# Minibinder mutations against mitochondrial inner membrane protease subunit 2

The target is mitochondrial inner membrane protease subunit 2 from Steinernema, possibly a single domain of it.

Target sequence: MPIAIPRLLSLCLKPAKFFGVFFGGVYIGVELRCKEGVLGYHVLTFTGISMQPTLTPIKPRLLGRHVNRCRIRRGDIVCILVPHPAGNGEMKTAIKRVIGLPGEEVWNDRKEAWEPVPEGHVYVLGDNRKVSRDSRRYGAVPIENIKKKIVLQYRPLKLSLKYKESDDSSIVRQKQ

Starting binder, the first baseline: DNVKELQGFKFEEKDDKIYVYIYHVKHNQLARIEYDGDFEKFAEKVRKEFSDMSPEEQDDLVEDLLVAIIAAQ

Backbone model:
Amino acid sequence: MPIAIPRLLSLCLKPAKFFGVFFGGVYIGVELRCKEGVLGYHVLTFTGISMQPTLTPIKPRLLGRHVNRCRIRRGDIVCILVPHPAGNGEMKTAIKRVIGLPGEEVWNDRKEAWEPVPEGHVYVLGDNRKVSRDSRRYGAVPIENIKKKIVLQYRPLKLSLKYKESDDSSIVRQKQ
Amino acid sequence: DNVKELQGFKFEEKDDKIYVYIYHVKHNQLARIEYDGDFEKFAEKVRKEFSDMSPEEQDDLVEDLLVAIIAAQ
């Protein structure tokens, strides 16, 4: 373990108030919240290639932080509920990068069209553009569907989650 | 294409103490352990609380907690 951090631990823990946990049905309520991702941090793994090369190898170990929708920024990697491929109204969890924000349009290279990002929505793409199933298929996704922000990959350790390959500014524009 | 959650952590400050709630998804096990800034002592408490887990699972959980504590800084 190359991390030597004996003093930093005491400085960086934020107060978190979670007062609904400690009455009668506390265990059940806490269990449900933990299962639904209400805890502050989550350890995740991801099977798939849609975020290569950023998230590699297949099945990386990731740390996610629970976020509210107001703190999502362009370039964030998010754990988000998206329409299931079966098309039956079910949702599934995906990991994608936020490319378009409300009030913008994003170029859909598969439809050869600019697609709007409505208020309260984001437009998400996989970093592996050739294989990813993302907003180019299912459109912009409600911000409330974002459950976690991926903050790092630590097994194997990866120093940056920035997308290095291209400037996405050419595929995003302000909506007229 | 498949996302799987392995653990969930919450940090709570109460009465000038820090408590770490740990939910292990595979074992459906919840624990609450005080963290006083000494990670080695905290890790020992975690291993005792989850003593039914294999040593490899305990090592993973301890590493996961270290990463989460650092990130919470």

All structures and effects on binding described here are computed predictions, not laboratory measurements.

## The second helix and first strand

The binder's helical Ala68 grazes target Tyr41 and Leu63. Does the binder attach better after Ala68→Met?

Prediction: No, about as before. The pose shifts and methionine packs against both residues, so the larger side chain seems to fit without adding much.

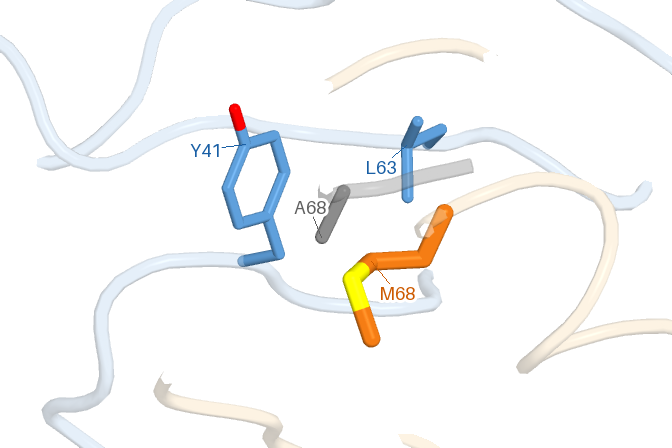
Ala68→Met beside target Tyr41 and Leu63, with the old side chain gray, the new one orange and target residues blue. Throughout, dashed lines are the polar contacts of just the one model drawn; the discussion ignores those that don't recur across predictions.

Binder Leu6 pairs its backbone with target Val43 and packs against Val43 and Thr45; helical Ala71 brushes target Tyr41 and Leu63. Is Leu6→Gln with Ala71→Thr likely to gain or lose affinity?

Prediction: Likely to lose a great deal. In a shifted pose, Gln6 keeps leucine's contacts and hydrogen-bonds to target Thr45, while Thr71 meets target Leu63. Burying polar groups may be costly, but the mutations' effects cannot be separated.

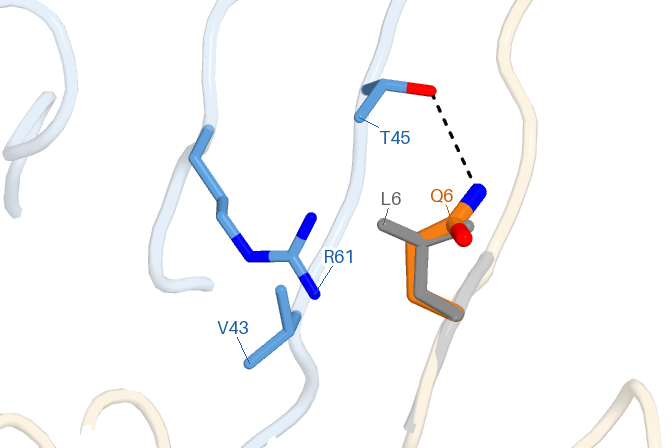
Leu6→Gln near target Val43, Thr45 and Arg61, with the old binder laid onto the new pose.

Binder Gln7, in the first strand, touches target Val43 through both backbone hydrogen bonding and packing. What is the expected effect of Gln7→Tyr?

Prediction: Greatly diminished binding. Tyrosine keeps those contacts, but the pose shifts and binder Glu5 leaves target Leu44. The bulky ring may disturb how the strands sit together.

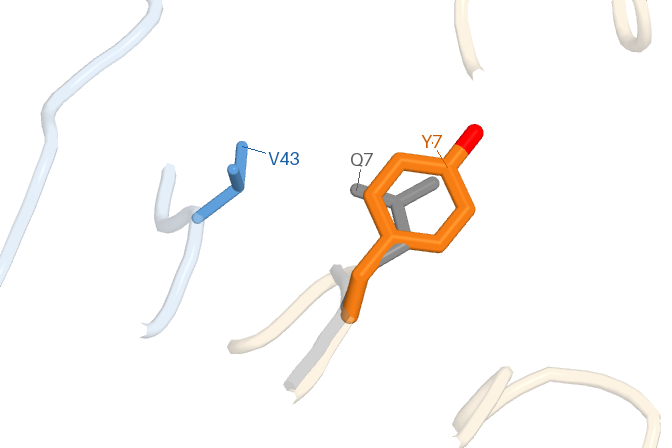
Gln7→Tyr beside target Val43, with the old binder laid onto the new pose.

The binder's helical Asp64 forms a salt bridge with target Arg61, hydrogen-bonds to Tyr154 and packs against Val43. Which ranks higher for binding, Asp64→Gln or the baseline?

Prediction: The baseline, by far. The mutant has no reliable placement on the target. Glutamine is longer and neutral, which suggests that this site needs aspartate's charge, its short reach or both.

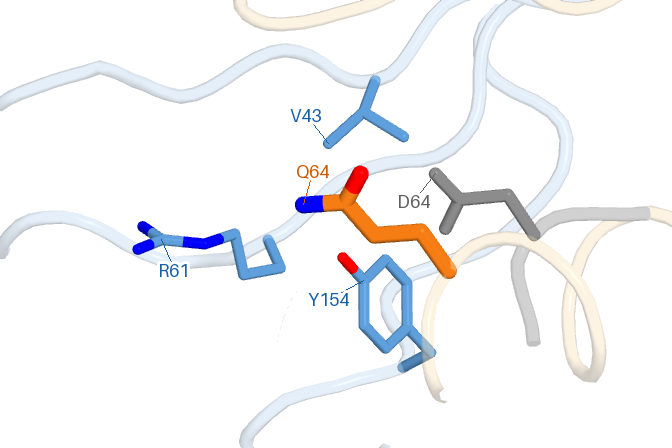
Asp64→Gln with target Val43, Arg61 and Tyr154.

Binder Asp1, at the chain's tip, makes a backbone hydrogen bond with target Lys92; Tyr23, in the second strand, has no lasting target contact. How does Asp1→Trp with Tyr23→Gln stack up against the baseline?

Prediction: Far behind it. Trp1 packs against target Lys92 and Arg133 and, as the pose shifts, takes over binder Asn2's backbone bond to target Thr47. Gln23 stays off the target. Either disturbed strand pairing or a weakened binder fold could be responsible.

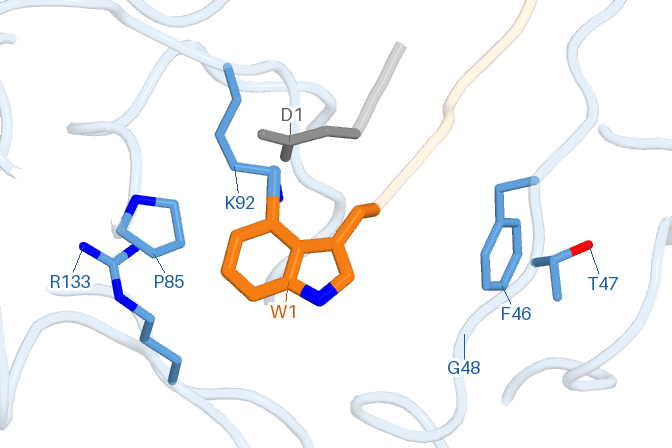
Asp1→Trp near target Thr47, Lys92 and Arg133.

Binder Leu6 rests on target Val43 and Thr45, while Gly8 only skims target Tyr41 and His42. Should Leu6→Gln with Gly8→Met bind worse than the baseline?

Prediction: Yes, worse. Gln6 adds contact with target Leu44 and a hydrogen bond to Thr45, and Met8 reaches target His42. The pose shifts, however, parting binder Val3 from target Phe46. Both Gln6 mutants fare poorly, implicating the loss of leucine without isolating it.

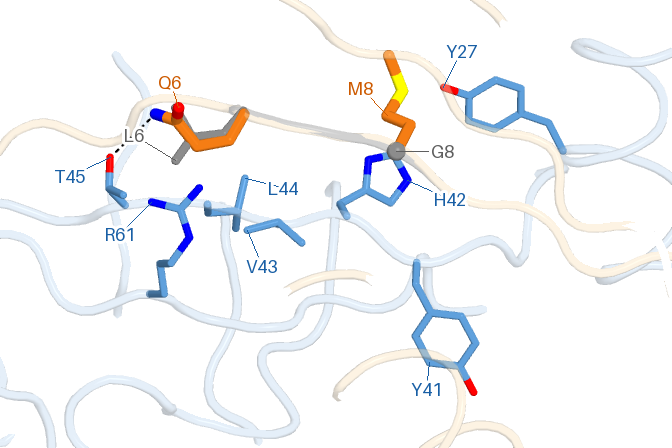
Leu6→Gln and Gly8→Met near target His42, Val43, Leu44 and Thr45, with the old binder laid onto the new pose.

## The binder's sheet and its neighbours

Binder Lys10, further along the first strand, lies against target Leu39. Does the binder attach better after Lys10→Leu?

Prediction: Yes, it attaches better. The pose shifts, leucine settles against target Val21, Phe23 and Val38, and binder Glu13 gains a backbone bond to target Gly37. These oily surroundings plausibly suit leucine better than charged lysine. This mutant becomes the baseline.

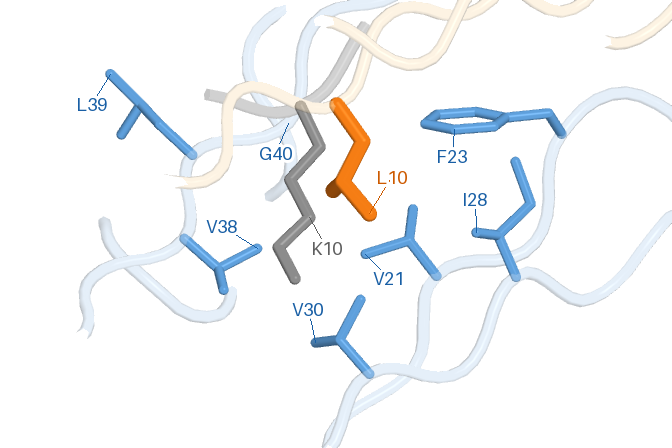
Lys10→Leu near target Val21, Phe23, Val38 and Leu39.

Binder Asn28, in the third strand, has only glancing contact with target Val26. Is Asn28→Gly likely to gain or lose affinity?

Prediction: Likely to lose affinity. Glycine makes no persistent target contact, but so small a change hardly explains the result. Its flexibility may loosen the binder's sheet.

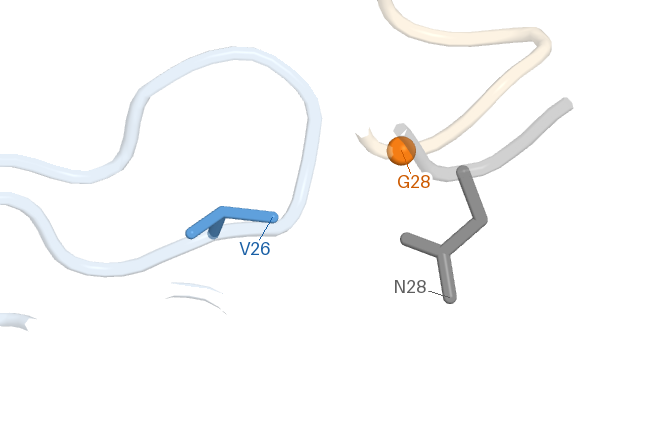
Asn28→Gly near target Val26.

Binder Phe9 pairs its backbone with target Tyr41 and packs against Val43; Asp64 engages target Val43, Arg61 and Tyr154. What is the expected effect of Phe9→Tyr with Asp64→Phe?

Prediction: Sharply diminished binding, with no dependable pose. Losing Asp64 may be sufficient, as it was with glutamine, so the effect of tyrosine's added hydroxyl remains unknown.

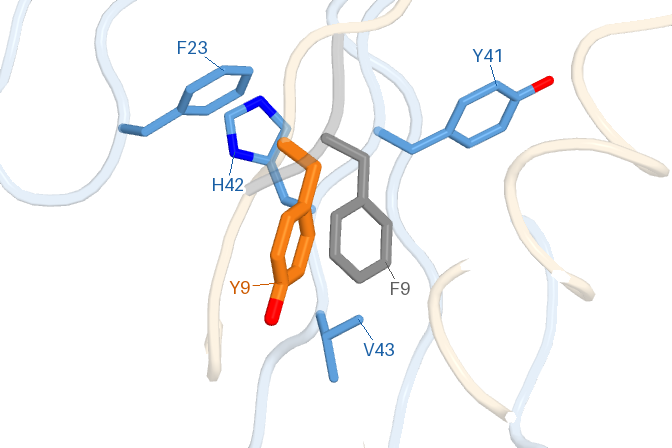
Phe9→Tyr near target Tyr41, His42 and Val43, with the mutant laid onto the earlier design's pose.

Binder Glu5 packs against target Phe23, His42 and Leu44 and hydrogen-bonds to His42 and the Gly24 backbone; Phe11 pairs its backbone with target Leu39. Which ranks higher for binding, Glu5→Ile with Phe11→Asp or the baseline?

Prediction: The baseline, by a wide margin. The mutant cannot be placed with confidence. Isoleucine cannot make glutamate's side-chain hydrogen bonds, and aspartate puts charge where a nonpolar ring was; either could be damaging.

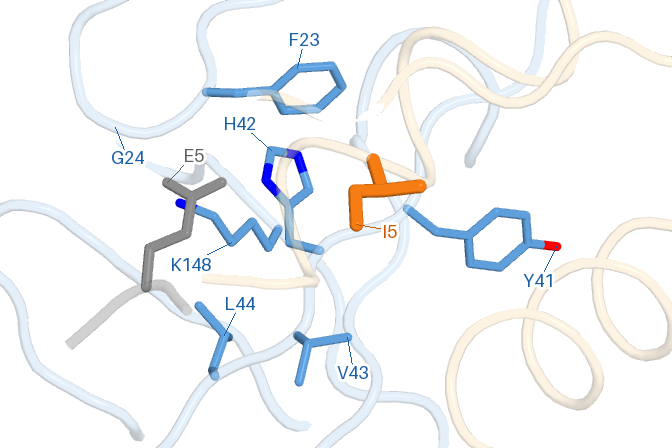
Glu5→Ile near target Phe23, Gly24, His42 and Leu44, with the mutant laid onto the earlier design's pose.

Binder Lys4 pairs its backbone with target Thr45, and Gln7 pairs with and packs against target Val43. How does Lys4→Arg with Gln7→Ala stack up against the baseline?

Prediction: Ahead of it. Both positions keep their contacts; binder Phe9 gains packing on target Tyr41, while Glu13 loses its bond to target Gly37. A benefit from a small residue at position 7 would fit the tyrosine result, but arginine could also contribute. Both mutations join Leu10 in the new baseline.

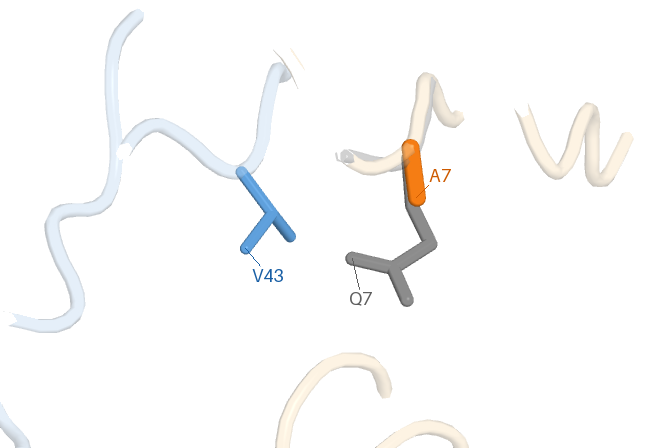
Gln7→Ala beside target Val43, with the old binder laid onto the new pose.

## The ends of the first strand and the helix beside it

Binder Val3 sits against target Phe46, Thr93 and Ile95. Should Val3→Ile bind worse than the baseline?

Prediction: No, about the same. Isoleucine keeps these contacts and also reaches target Ala94. Valine apparently covers this largely nonpolar patch well enough.

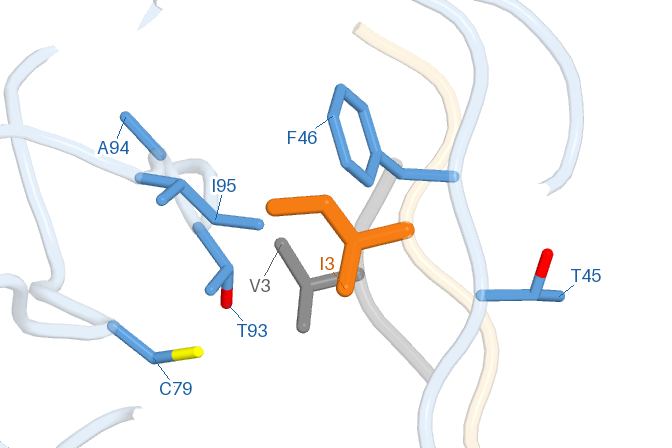
Val3→Ile among target Phe46, Thr93, Ala94 and Ile95.

In the current baseline, binder Leu10 only brushes target Leu39 and Gly40. Does the binder attach better after Leu10→Phe?

Prediction: No, about as before. In a shifted pose, the ring meets target Ile28, Gly29, Leu32, Val38 and Gly40, but binder Phe9 loses its packing on target Tyr41. Position 10's changing partners suggest a pliable region that favors nonpolar character over a particular shape.

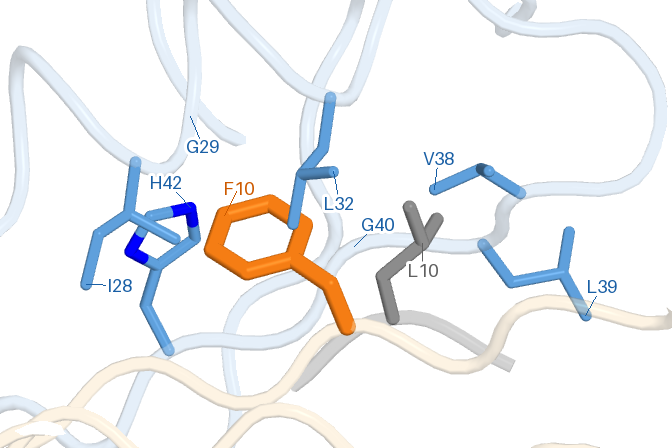
Leu10→Phe near target Ile28, Gly29, Leu32, Val38 and Gly40.

Binder Phe11 packs against target Tyr41, while Tyr23 has no stable target contact. Is Phe11→Leu with Tyr23→Leu likely to gain or lose affinity?

Prediction: Likely to lose affinity. The pose shifts, Leu11 trades the Tyr41 packing for a backbone bond to target Leu39, and Leu23 meets target Phe22 and Val26. Either lost ring may matter, since neither is ever replaced alone.

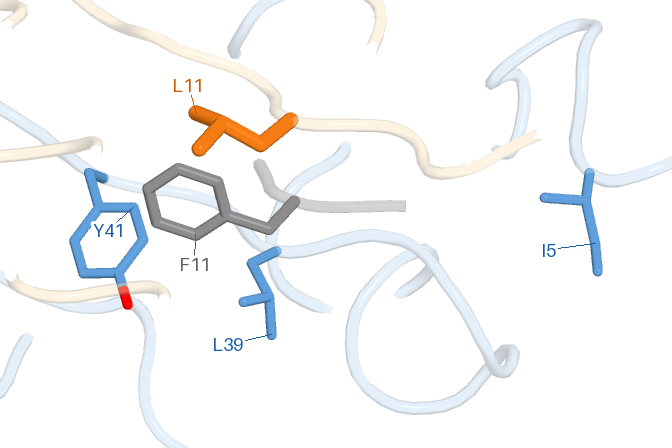
Phe11→Leu near target Leu39 and Tyr41.

Binder Asn2 pairs its backbone with target Thr47, and helical Ala71 now rests on target Tyr41. What is the expected effect of Asn2→Asp with Ala71→Val?

Prediction: Essentially none. Asp2 keeps the backbone bond, and Val71 touches target Leu63 as well as Tyr41. As at binder position 68, extra nonpolar bulk seems tolerated without clear reward.

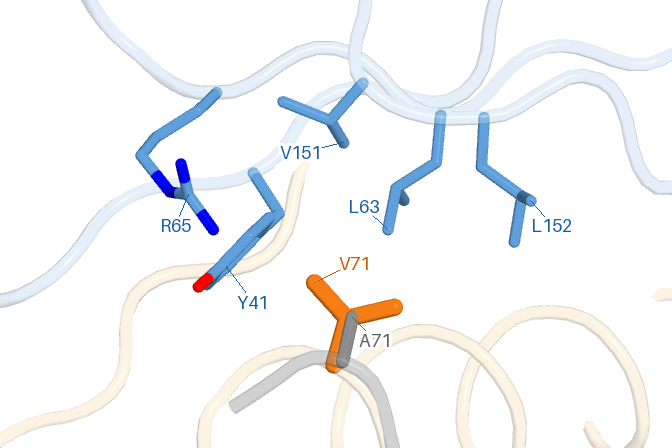
Ala71→Val beside target Tyr41 and Leu63.

Binder Asn2 bonds to the backbone of target Thr47, and Val3 packs against target Phe46, Thr93 and Ile95. Which ranks higher for binding, Asn2→Gly with Val3→Met or the baseline?

Prediction: Neither; they look equivalent. Gly2 loses the backbone bond, Met3 exchanges target Ile95 for Leu44, and binder Asp1 loses a hydrogen bond to target Ser50. This end of the strand appears to allow some rearrangement.

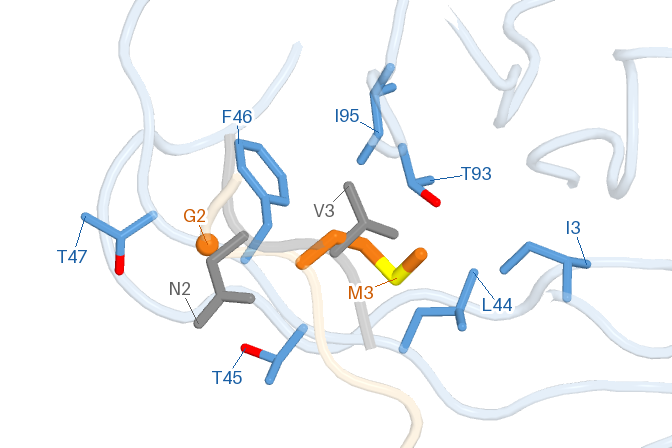
Val3→Met and Asn2→Gly near target Leu44, Phe46, Thr47, Thr93 and Ile95.

## The whole interface

The best design carries Lys4→Arg, Gln7→Ala and Lys10→Leu. It is predicted to bind better than the starting binder, with a confidently modelled interface.

Final sequence: DNVRELAGFLFEEKDDKIYVYIYHVKHNQLARIEYDGDFEKFAEKVRKEFSDMSPEEQDDLVEDLLVAIIAAQ

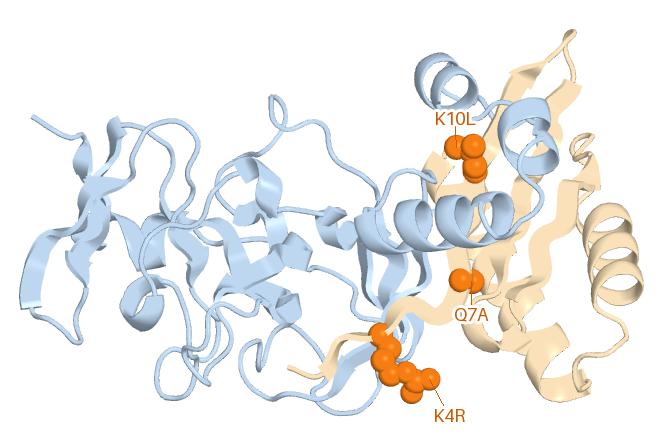
The final complex, with the target pale blue, the binder pale orange and side chains that differ from the start as orange spheres.

The predictions favor a binder strand paired with the target's strand from Tyr41 to Thr47. Along it, they favor a nonpolar residue at position 3 against target Phe46, leucine or phenylalanine at 10, and alanine at 7, although alanine was tested only alongside Arg4. Paired mutations tentatively support keeping Glu5 by target His42, Leu6 over Val43 and Thr45, and Phe11 against Tyr41. Binder Phe9 also covers target Tyr41 and Val43, though its role was never isolated.

On the binder's helix, the clearest preference is for Asp64 facing target Arg61 and Tyr154. Binder Asp60 and Glu63 pair with target Arg155, and Val67 packs against target Leu63, Leu152 and Tyr154, but these three positions are untested. Alanine appears sufficient at 68 and 71.

The predictions argue against removing Asp64, putting a bulky ring at 7 or glycine at 28 and, less certainly, placing polar side chains at 6 or 11. Added contacts alone are a poor guide, since several mutants touch more of the target without any predicted gain in binding.